Student: What surface does this minibinder cover? The target is a LytTR family transcriptional regulator from Paenibacillus.

Its sequence is: MEYVSLLADHKGKTDVIQVKIADILYLSYIKTYRKVAFYTSDATYYFVGSKEHWTEVMNNSGGNFMDVDRHNSVNVMKVRRTETKPYYAYFEKFRRINELRCSMSARGYTDLEKELSVATKQQQKLVPILQ

The 69-residue starting binder is: SRDAEGERIFDEESARLRRAMRRRGVSRRVVNAAARILRQQLDANPGSPAEQRRFARRLVRQLVRALAQ

Predicted starting complex, target first:
């Protein structure tokens, strides 16, 4: 299981915490903090740098993160639902009040759906084997 | 509703899948597709945590065999 070292506070007043890459749902660059926020189901973590840099770091460490708009990068493996107009990625199977979501551009949505459809096509090829 | 146990099973078994496929030189793209299939199959086959873990382990072996040659 791969980890990254992140801050629990955007002001840097706390210790660095080991966060499982698999727990990170999406990244968002927060302009007012000048930091990338790393969202999990339990907490938000922070570190300096660009969203593009951290997407590359995550993916070089075995993650599957994808840029979905100017500020956001989503963990494809954690996306459970999507929505159009406005375009959102959700990380839970069933709707819940105040559930986390990641906004996307129309192009980001199209790219994400294409990536998700690759898995569906592979599953279709495996149906005889999996029975 | 929230399914923390099912998510833990997915995370653990996808890590097992990823390690097994990496050992066999499987590309990152194929590994990611296999992990997505594991997710979809677990969602389609509800059961007790023990049943889901057994199903996931069997599926991981089948995916490695089918996609890692």
């Amino acid at each position: 299981m791969e980890y990254v070292s992140l801050l629990a506070d955007h002001k840097g007043k706390t210790d660095v915490i080991q966060v499982k890459i698999a727990d990170i749902l999406y990244l968002s660059y927060i302009k007012t903090y000048r930091k990338v926020a790393f969202y999990t189901s339990d907490a938000t973590y922070y570190f300096v740098g660009s969203k593009e840099h951290w997407t590359e770091v995550m993916n070089n460490s075995g993650g599957n993160f994808m840029d979905v708009d100017r500020h956001n990068s989503v963990n494809v493996m954690k996306v459970r639902r999507t929505e159009t107009k406005p375009y959102y990625a959700y990380f839970e199977k069933f709707r819940r009040i105040n559930e986390l979501r990641c906004s996307m551009s129309a192009r980001g949505y199209t790219d994400l759906e294409k990536e998700l459809s690759v898995a569906t096509k592979q599953q279709q090829k495996l149906v005889p084997i999996l029975q | 509703s929230r399914d923390a146990e099912g998510e833990r099973i997915f995370d653990e078994e996808s890590a097992r899948l990823r390690r097994a496929m990496r050992r066999r030189g499987v590309s990152r793209r194929v590994v990611n597709a296999a992990a997505r299939i594991l997710r979809q199959q677990l969602d389609a086959n509800p059961g007790s945590p023990a049943e889901q873990r057994r199903f996931a382990r069997r599926l991981v072996r089948q995916l490695v065999r089918a996609l890692a040659q």

Tutor: The binder's three helices cover a largely helical surface. There the target offers M77 beside the positively charged K78 and R80, a loop around G62 and N64, and a partly hydrophobic stretch from L116 to L130. All structures and binding effects discussed here are computed, not measured. Each step is compared with the incumbent, the best design so far.

Student: What comes of the binder replacements E7K, R28K, I37L and L67R?

Tutor: Together they are expected to hurt. In the incumbent, E7 forms salt bridges with target K78 and R80, R28 hydrogen-bonds to the backbone of target N59, I37 rests against target Q122 and Q123, and L67 meets target L126. The variant cannot be placed reliably. Charge reversal at position 7 is one plausible cause among several.

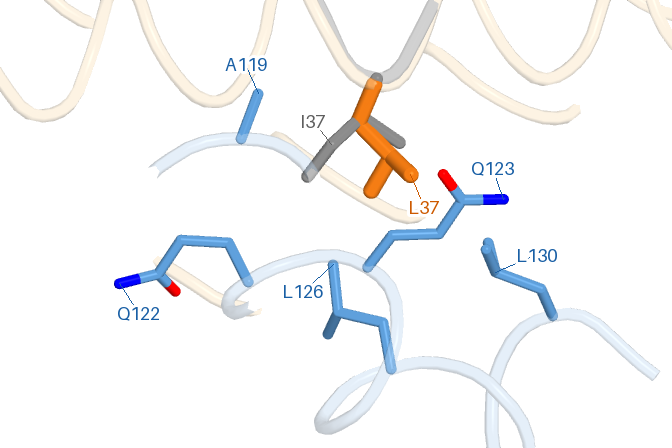
I37L is overlaid on the earlier pose, with the old side chain gray, the new one orange, and target residues including Q122 and Q123 blue. Dashes in these pictures mark polar contacts in a single prediction; the text goes by what most predictions agree on, which may be fewer bonds.

Student: What about D3E alone?

Tutor: It is predicted to stabilize the complex and gives a new incumbent. Neither side chain at this helix 1 position keeps steady contact with the target. Elsewhere, binder Q62 gains packing with target I129, while R36 loses its backbone bond to target V79 and L59 its packing with target L130. These shifts do not explain the gain.

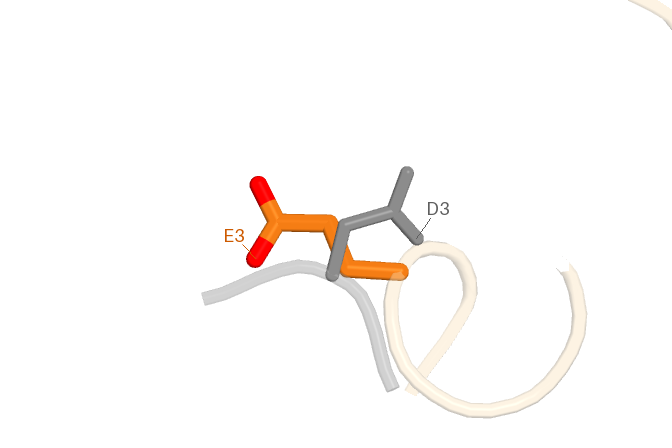
D3E is shown, with no target residue near enough to draw.

Student: How do E7Y and R18Y fare?

Tutor: They are expected to hurt badly. E7 pairs with target K78, while R18 only grazes target G62, N64 and M77. No dependable pose emerges with the tyrosines. Losing the salt bridge may matter, but the step does not separate the two replacements.

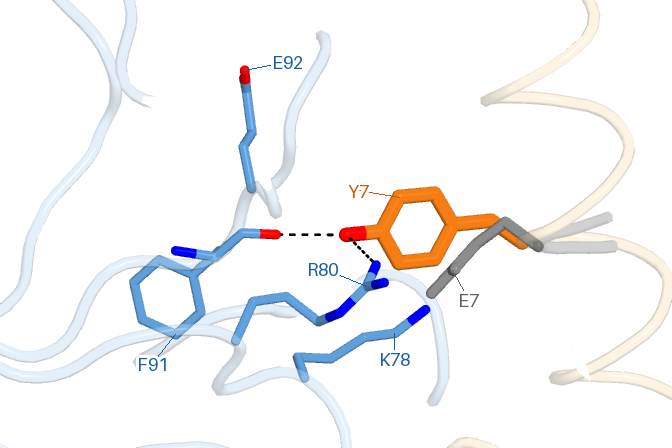
E7Y is shown with target K78, R80, F91 and E92.

Student: And E7D with Q62R?

Tutor: This pair is predicted to destabilize the complex greatly. Beforehand, E7 bridges to target K78 and Q62 lies against target I129; afterward, the binder's placement is uncertain. Aspartate keeps the charge but has less reach, which could matter, as could the new arginine.

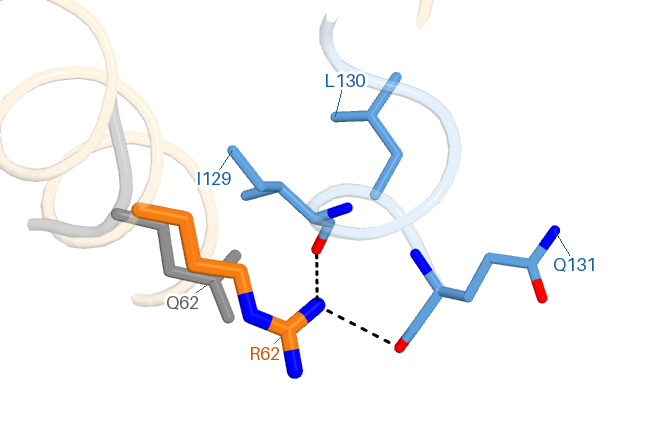
Q62R is shown with target I129, L130 and Q131.

Student: What does Q40P do?

Tutor: It is expected to hurt severely. Q40 only brushes target Q123, yet the variant has no trustworthy pose. Proline lacks the backbone hydrogen that helps hold a helix together, so it probably distorts this part of helix 2.

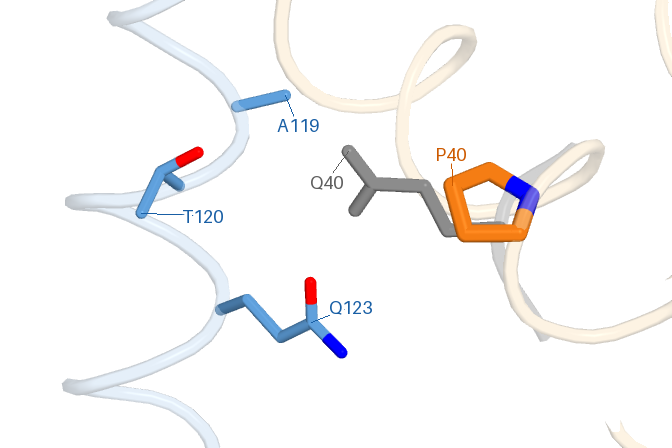
Q40P is overlaid on the earlier pose near target A119, T120 and Q123.

Student: What happens with I37S and L59W?

Tutor: Predicted stability is about unchanged, and the incumbent stays. I37 packs against target Q122 and Q123, and L59 skims target I129. The variant sits differently, with S37 just reaching target W54 and W59 against target H53 and V57. The tie therefore says little about what the original site tolerates.

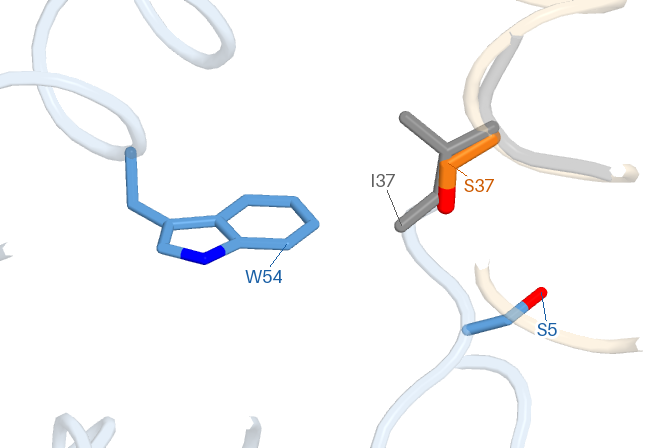
I37S is shown near target S5 and W54, with the old binder overlaid on the new pose.

Student: How about F10S, R29K, A33G and Q40D?

Tutor: The set is predicted to destabilize the complex. F10 covers target M77 and R29 leans on target V118, while A33 and Q40 lightly touch the target's V118 to Q123 stretch. The new contacts are uncertain. Lost aromatic packing or a floppier helix 2 might contribute.

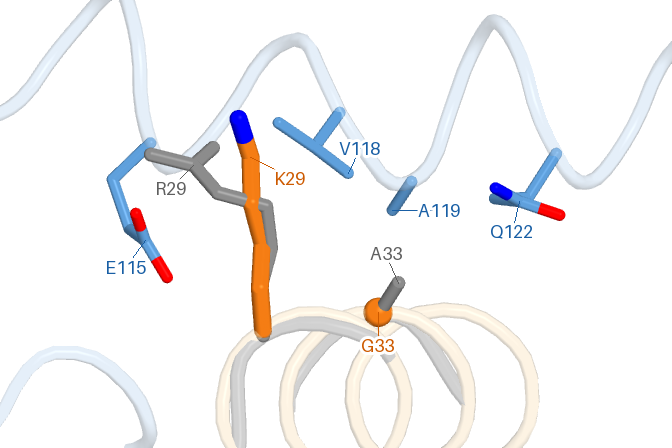
R29K and A33G are overlaid on the earlier pose near target E115, V118, A119 and Q122.

Student: And A33F with R39Y?

Tutor: They are expected to hurt a great deal, and no clear pose remains. In the incumbent, A33 grazes target V118, A119 and Q122. R39 hydrogen-bonds to the backbone of target M77 and lies along target R80, despite their like charges. Tyrosine may forfeit that bond, or phenylalanine may be too bulky.

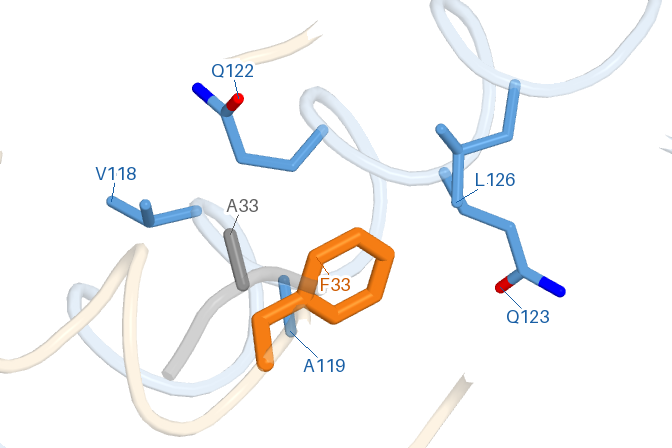
A33F is shown with target V118, A119, Q122, Q123 and L126.

Student: What follows from N32D?

Tutor: This replacement is expected to hurt. N32 packs against target N64 and hydrogen-bonds to it, whereas the variant cannot be positioned with confidence. Aspartate is similar in size but charged, and its side chain cannot donate a hydrogen bond, which suggests a neutral amide suits this spot.

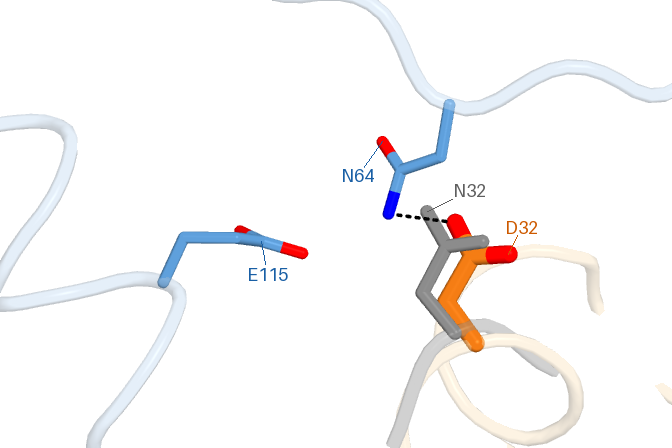
N32D is shown with target N64 and E115.

Student: What about D11L and Q62F?

Tutor: They are predicted to destabilize the complex sharply. D11 touches target A22 and forms a salt bridge with target K78, despite the target's nearby D23. Q62 meets target I129. The variant's arrangement is unresolved; removing a partner of K78 is a reasonable suspect, though Q62F may share the blame.

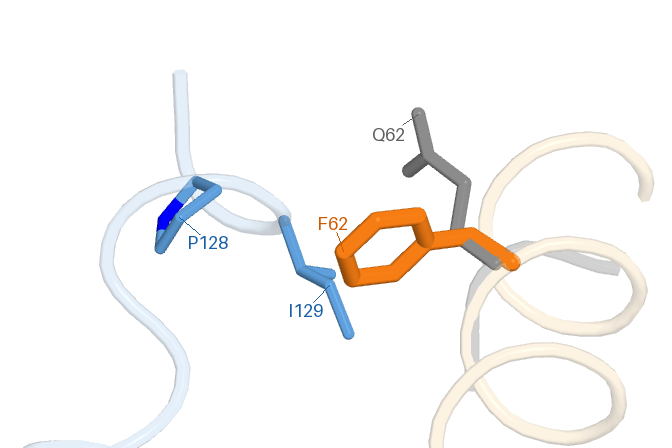
Q62F is overlaid on the earlier pose near target P128 and I129.

Student: And L59K by itself?

Tutor: It is expected to hurt greatly. L59, in helix 3, makes only glancing contact with target I129, and the lysine variant has no reliable placement. That contact hardly explains the effect. Perhaps a charge here disturbs the binder's own packing.

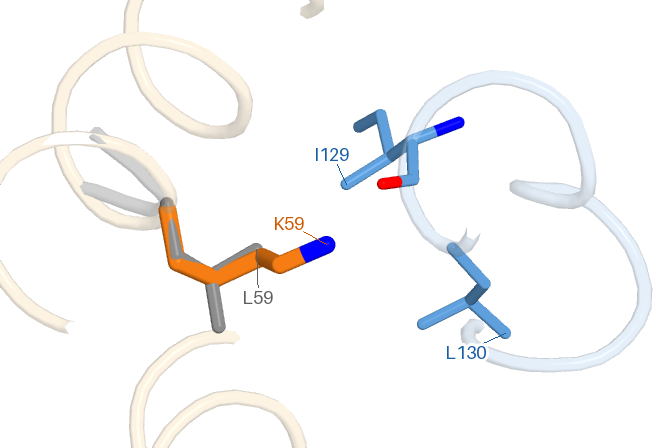
L59K is overlaid on the earlier pose near target I129 and L130.

Student: How do Q62K and V64T fare?

Tutor: They are expected to help, and both carry forward. K62 lies against target I129 as the glutamine does, and position 64 has no lasting target contact before or after. The contacts leave the improvement unexplained.

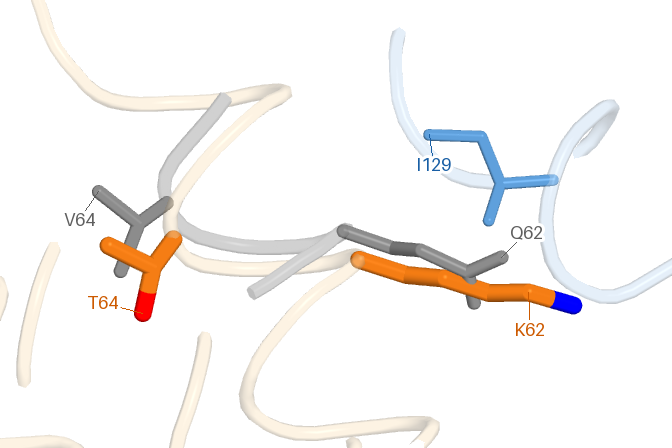
Q62K and V64T are shown with target I129.

Student: What comes of R36L and Q40R?

Tutor: The pair is predicted to stabilize the complex greatly and joins the incumbent. R36 contacts target M77, E115 and L116, with a salt bridge to E115. L36 trades that bridge for hydrophobic packing against target V76, M77 and A119. Where Q40 merely grazes target L116, R40 hydrogen-bonds to its backbone and to target T120. Leucine seems suited to the nonpolar patch and arginine long enough to reach polar partners, but neither can take sole credit.

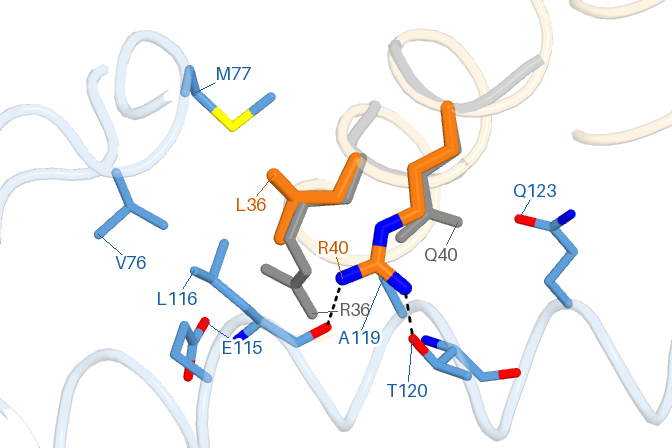
R36L and Q40R are shown with target residues including V76, M77, L116, A119 and T120.

Student: What does N32Q do?

Tutor: It is predicted to destabilize the complex strongly. Q32 still rests against target N64 but lacks the asparagine's hydrogen bond. Binder R18 and R28 also lose their bonds to target G62 and N60, respectively. The extra methylene may shift the fit along this loop.

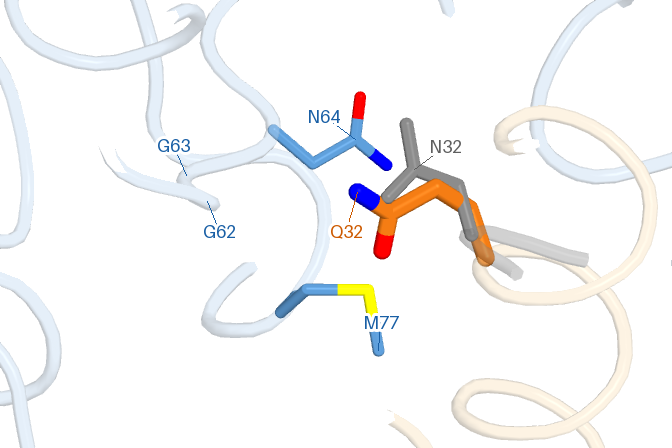
N32Q is shown with target G62, G63, N64 and M77.

Student: And A33L with A35P?

Tutor: These are expected to help and are kept. L33 turns alanine's light touch on target V118 and A119 into packing, P35 retains contact with target M77, and R40 gains target Q123. That may outweigh the loss of R18's packing with target G62, L67's with target L126, and N32's hydrogen bond to target N64. So that bond alone probably does not explain the preference for asparagine.

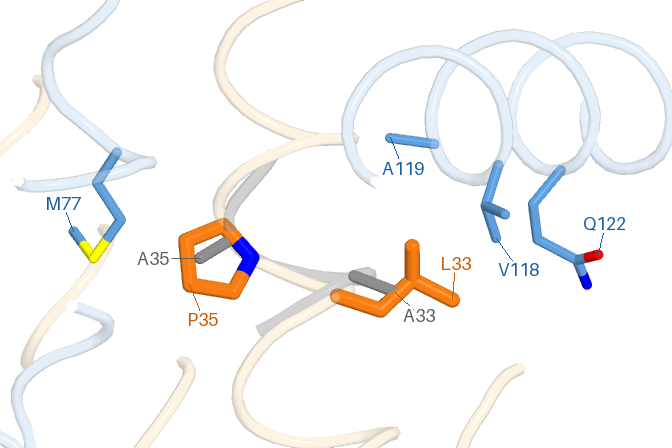
A33L and A35P are shown with target M77, V118, A119 and Q122.

Student: What about M21L, V30T, A34G and F55R?

Tutor: Together they are predicted to stabilize the complex, and all enter the incumbent. None of these positions steadily contacts the target before or after, and binder P35 loses its packing with target M77. An effect within the binder is possible, but the contacts give no explanation.

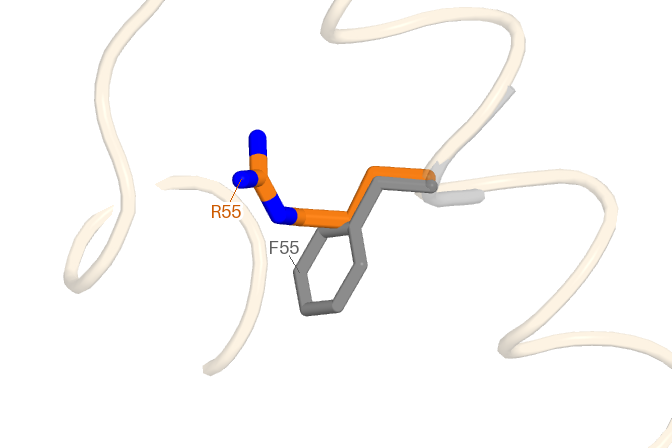
F55R is shown, with no target residue near enough to draw.

Student: How do F10I, R28H, L33H and A66W fare?

Tutor: They are expected to hurt considerably. I10 only skims target M77, which F10 covers, and H28 swaps a hydrogen bond with target N60 for faint contact with N59. H33 keeps target V118 and bonds to E115, but gives up A119 and Q122. W66 adds target I129 to alanine's contact with L126. Elsewhere, P35 regains target M77, while R40 loses target A119 and Q41 loses target Q123. The lost contacts plausibly outweigh the new ones.

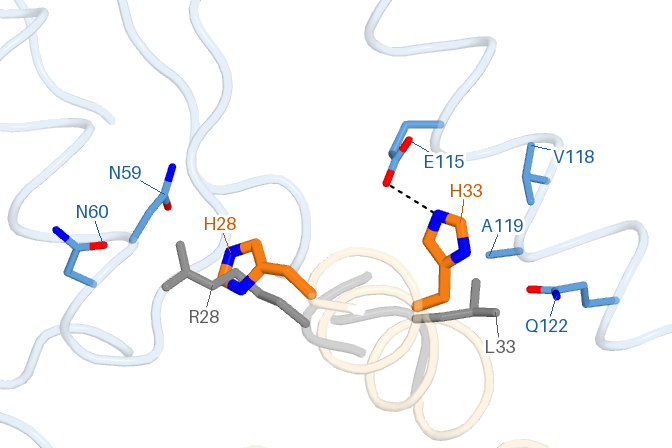
L33H and R28H are shown with target N59, N60, E115, V118, A119 and Q122.

Student: Which design is best overall?

Tutor: The incumbent carrying D3E, M21L, V30T, A33L, A34G, A35P, R36L, Q40R, F55R, Q62K and V64T. It is predicted to form a far more stable complex than the starting design, with a confidently modelled interface.

Its sequence is: SREAEGERIFDEESARLRRALRRRGVSRRTVNLGPLILRRQLDANPGSPAEQRRRARRLVRKLTRALAQ

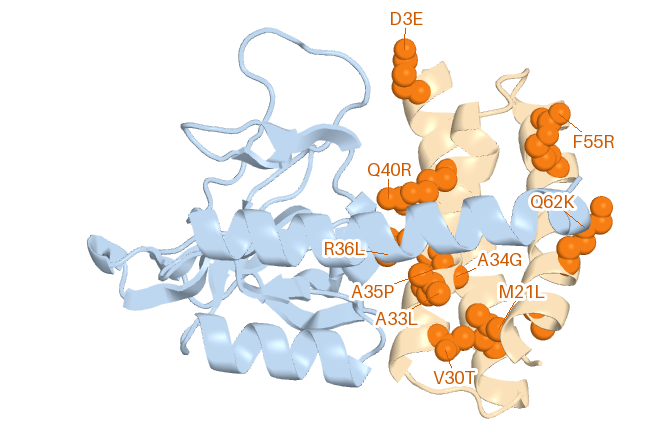
The whole complex is shown with the target pale blue, the binder pale orange, and side chains that differ from the start as orange spheres.

Student: What does this target want from a binder?

Tutor: The predictions favor a hydrophobic center, with binder F10 and L36 against target M77, and binder L33 and I37 along the target's V118 to Q123 stretch. In helix 3, L59, K62 and L63 gather around target L130.

Around that center, they favor acidic residues at binder positions 7, 11 and 43, facing target K78 and R80. They also favor asparagine at 32 beside target N64, and arginines at 39 and 40 that donate hydrogen bonds to the target's backbone. Many of these preferences rest on contacts or grouped replacements, so they are tentative.

The clearest things to avoid, each from a lone replacement, are aspartate or glutamine at binder position 32, proline at 40 and lysine at 59. Changing binder E7 or D11 also looks risky, since every step that does so is expected to hurt.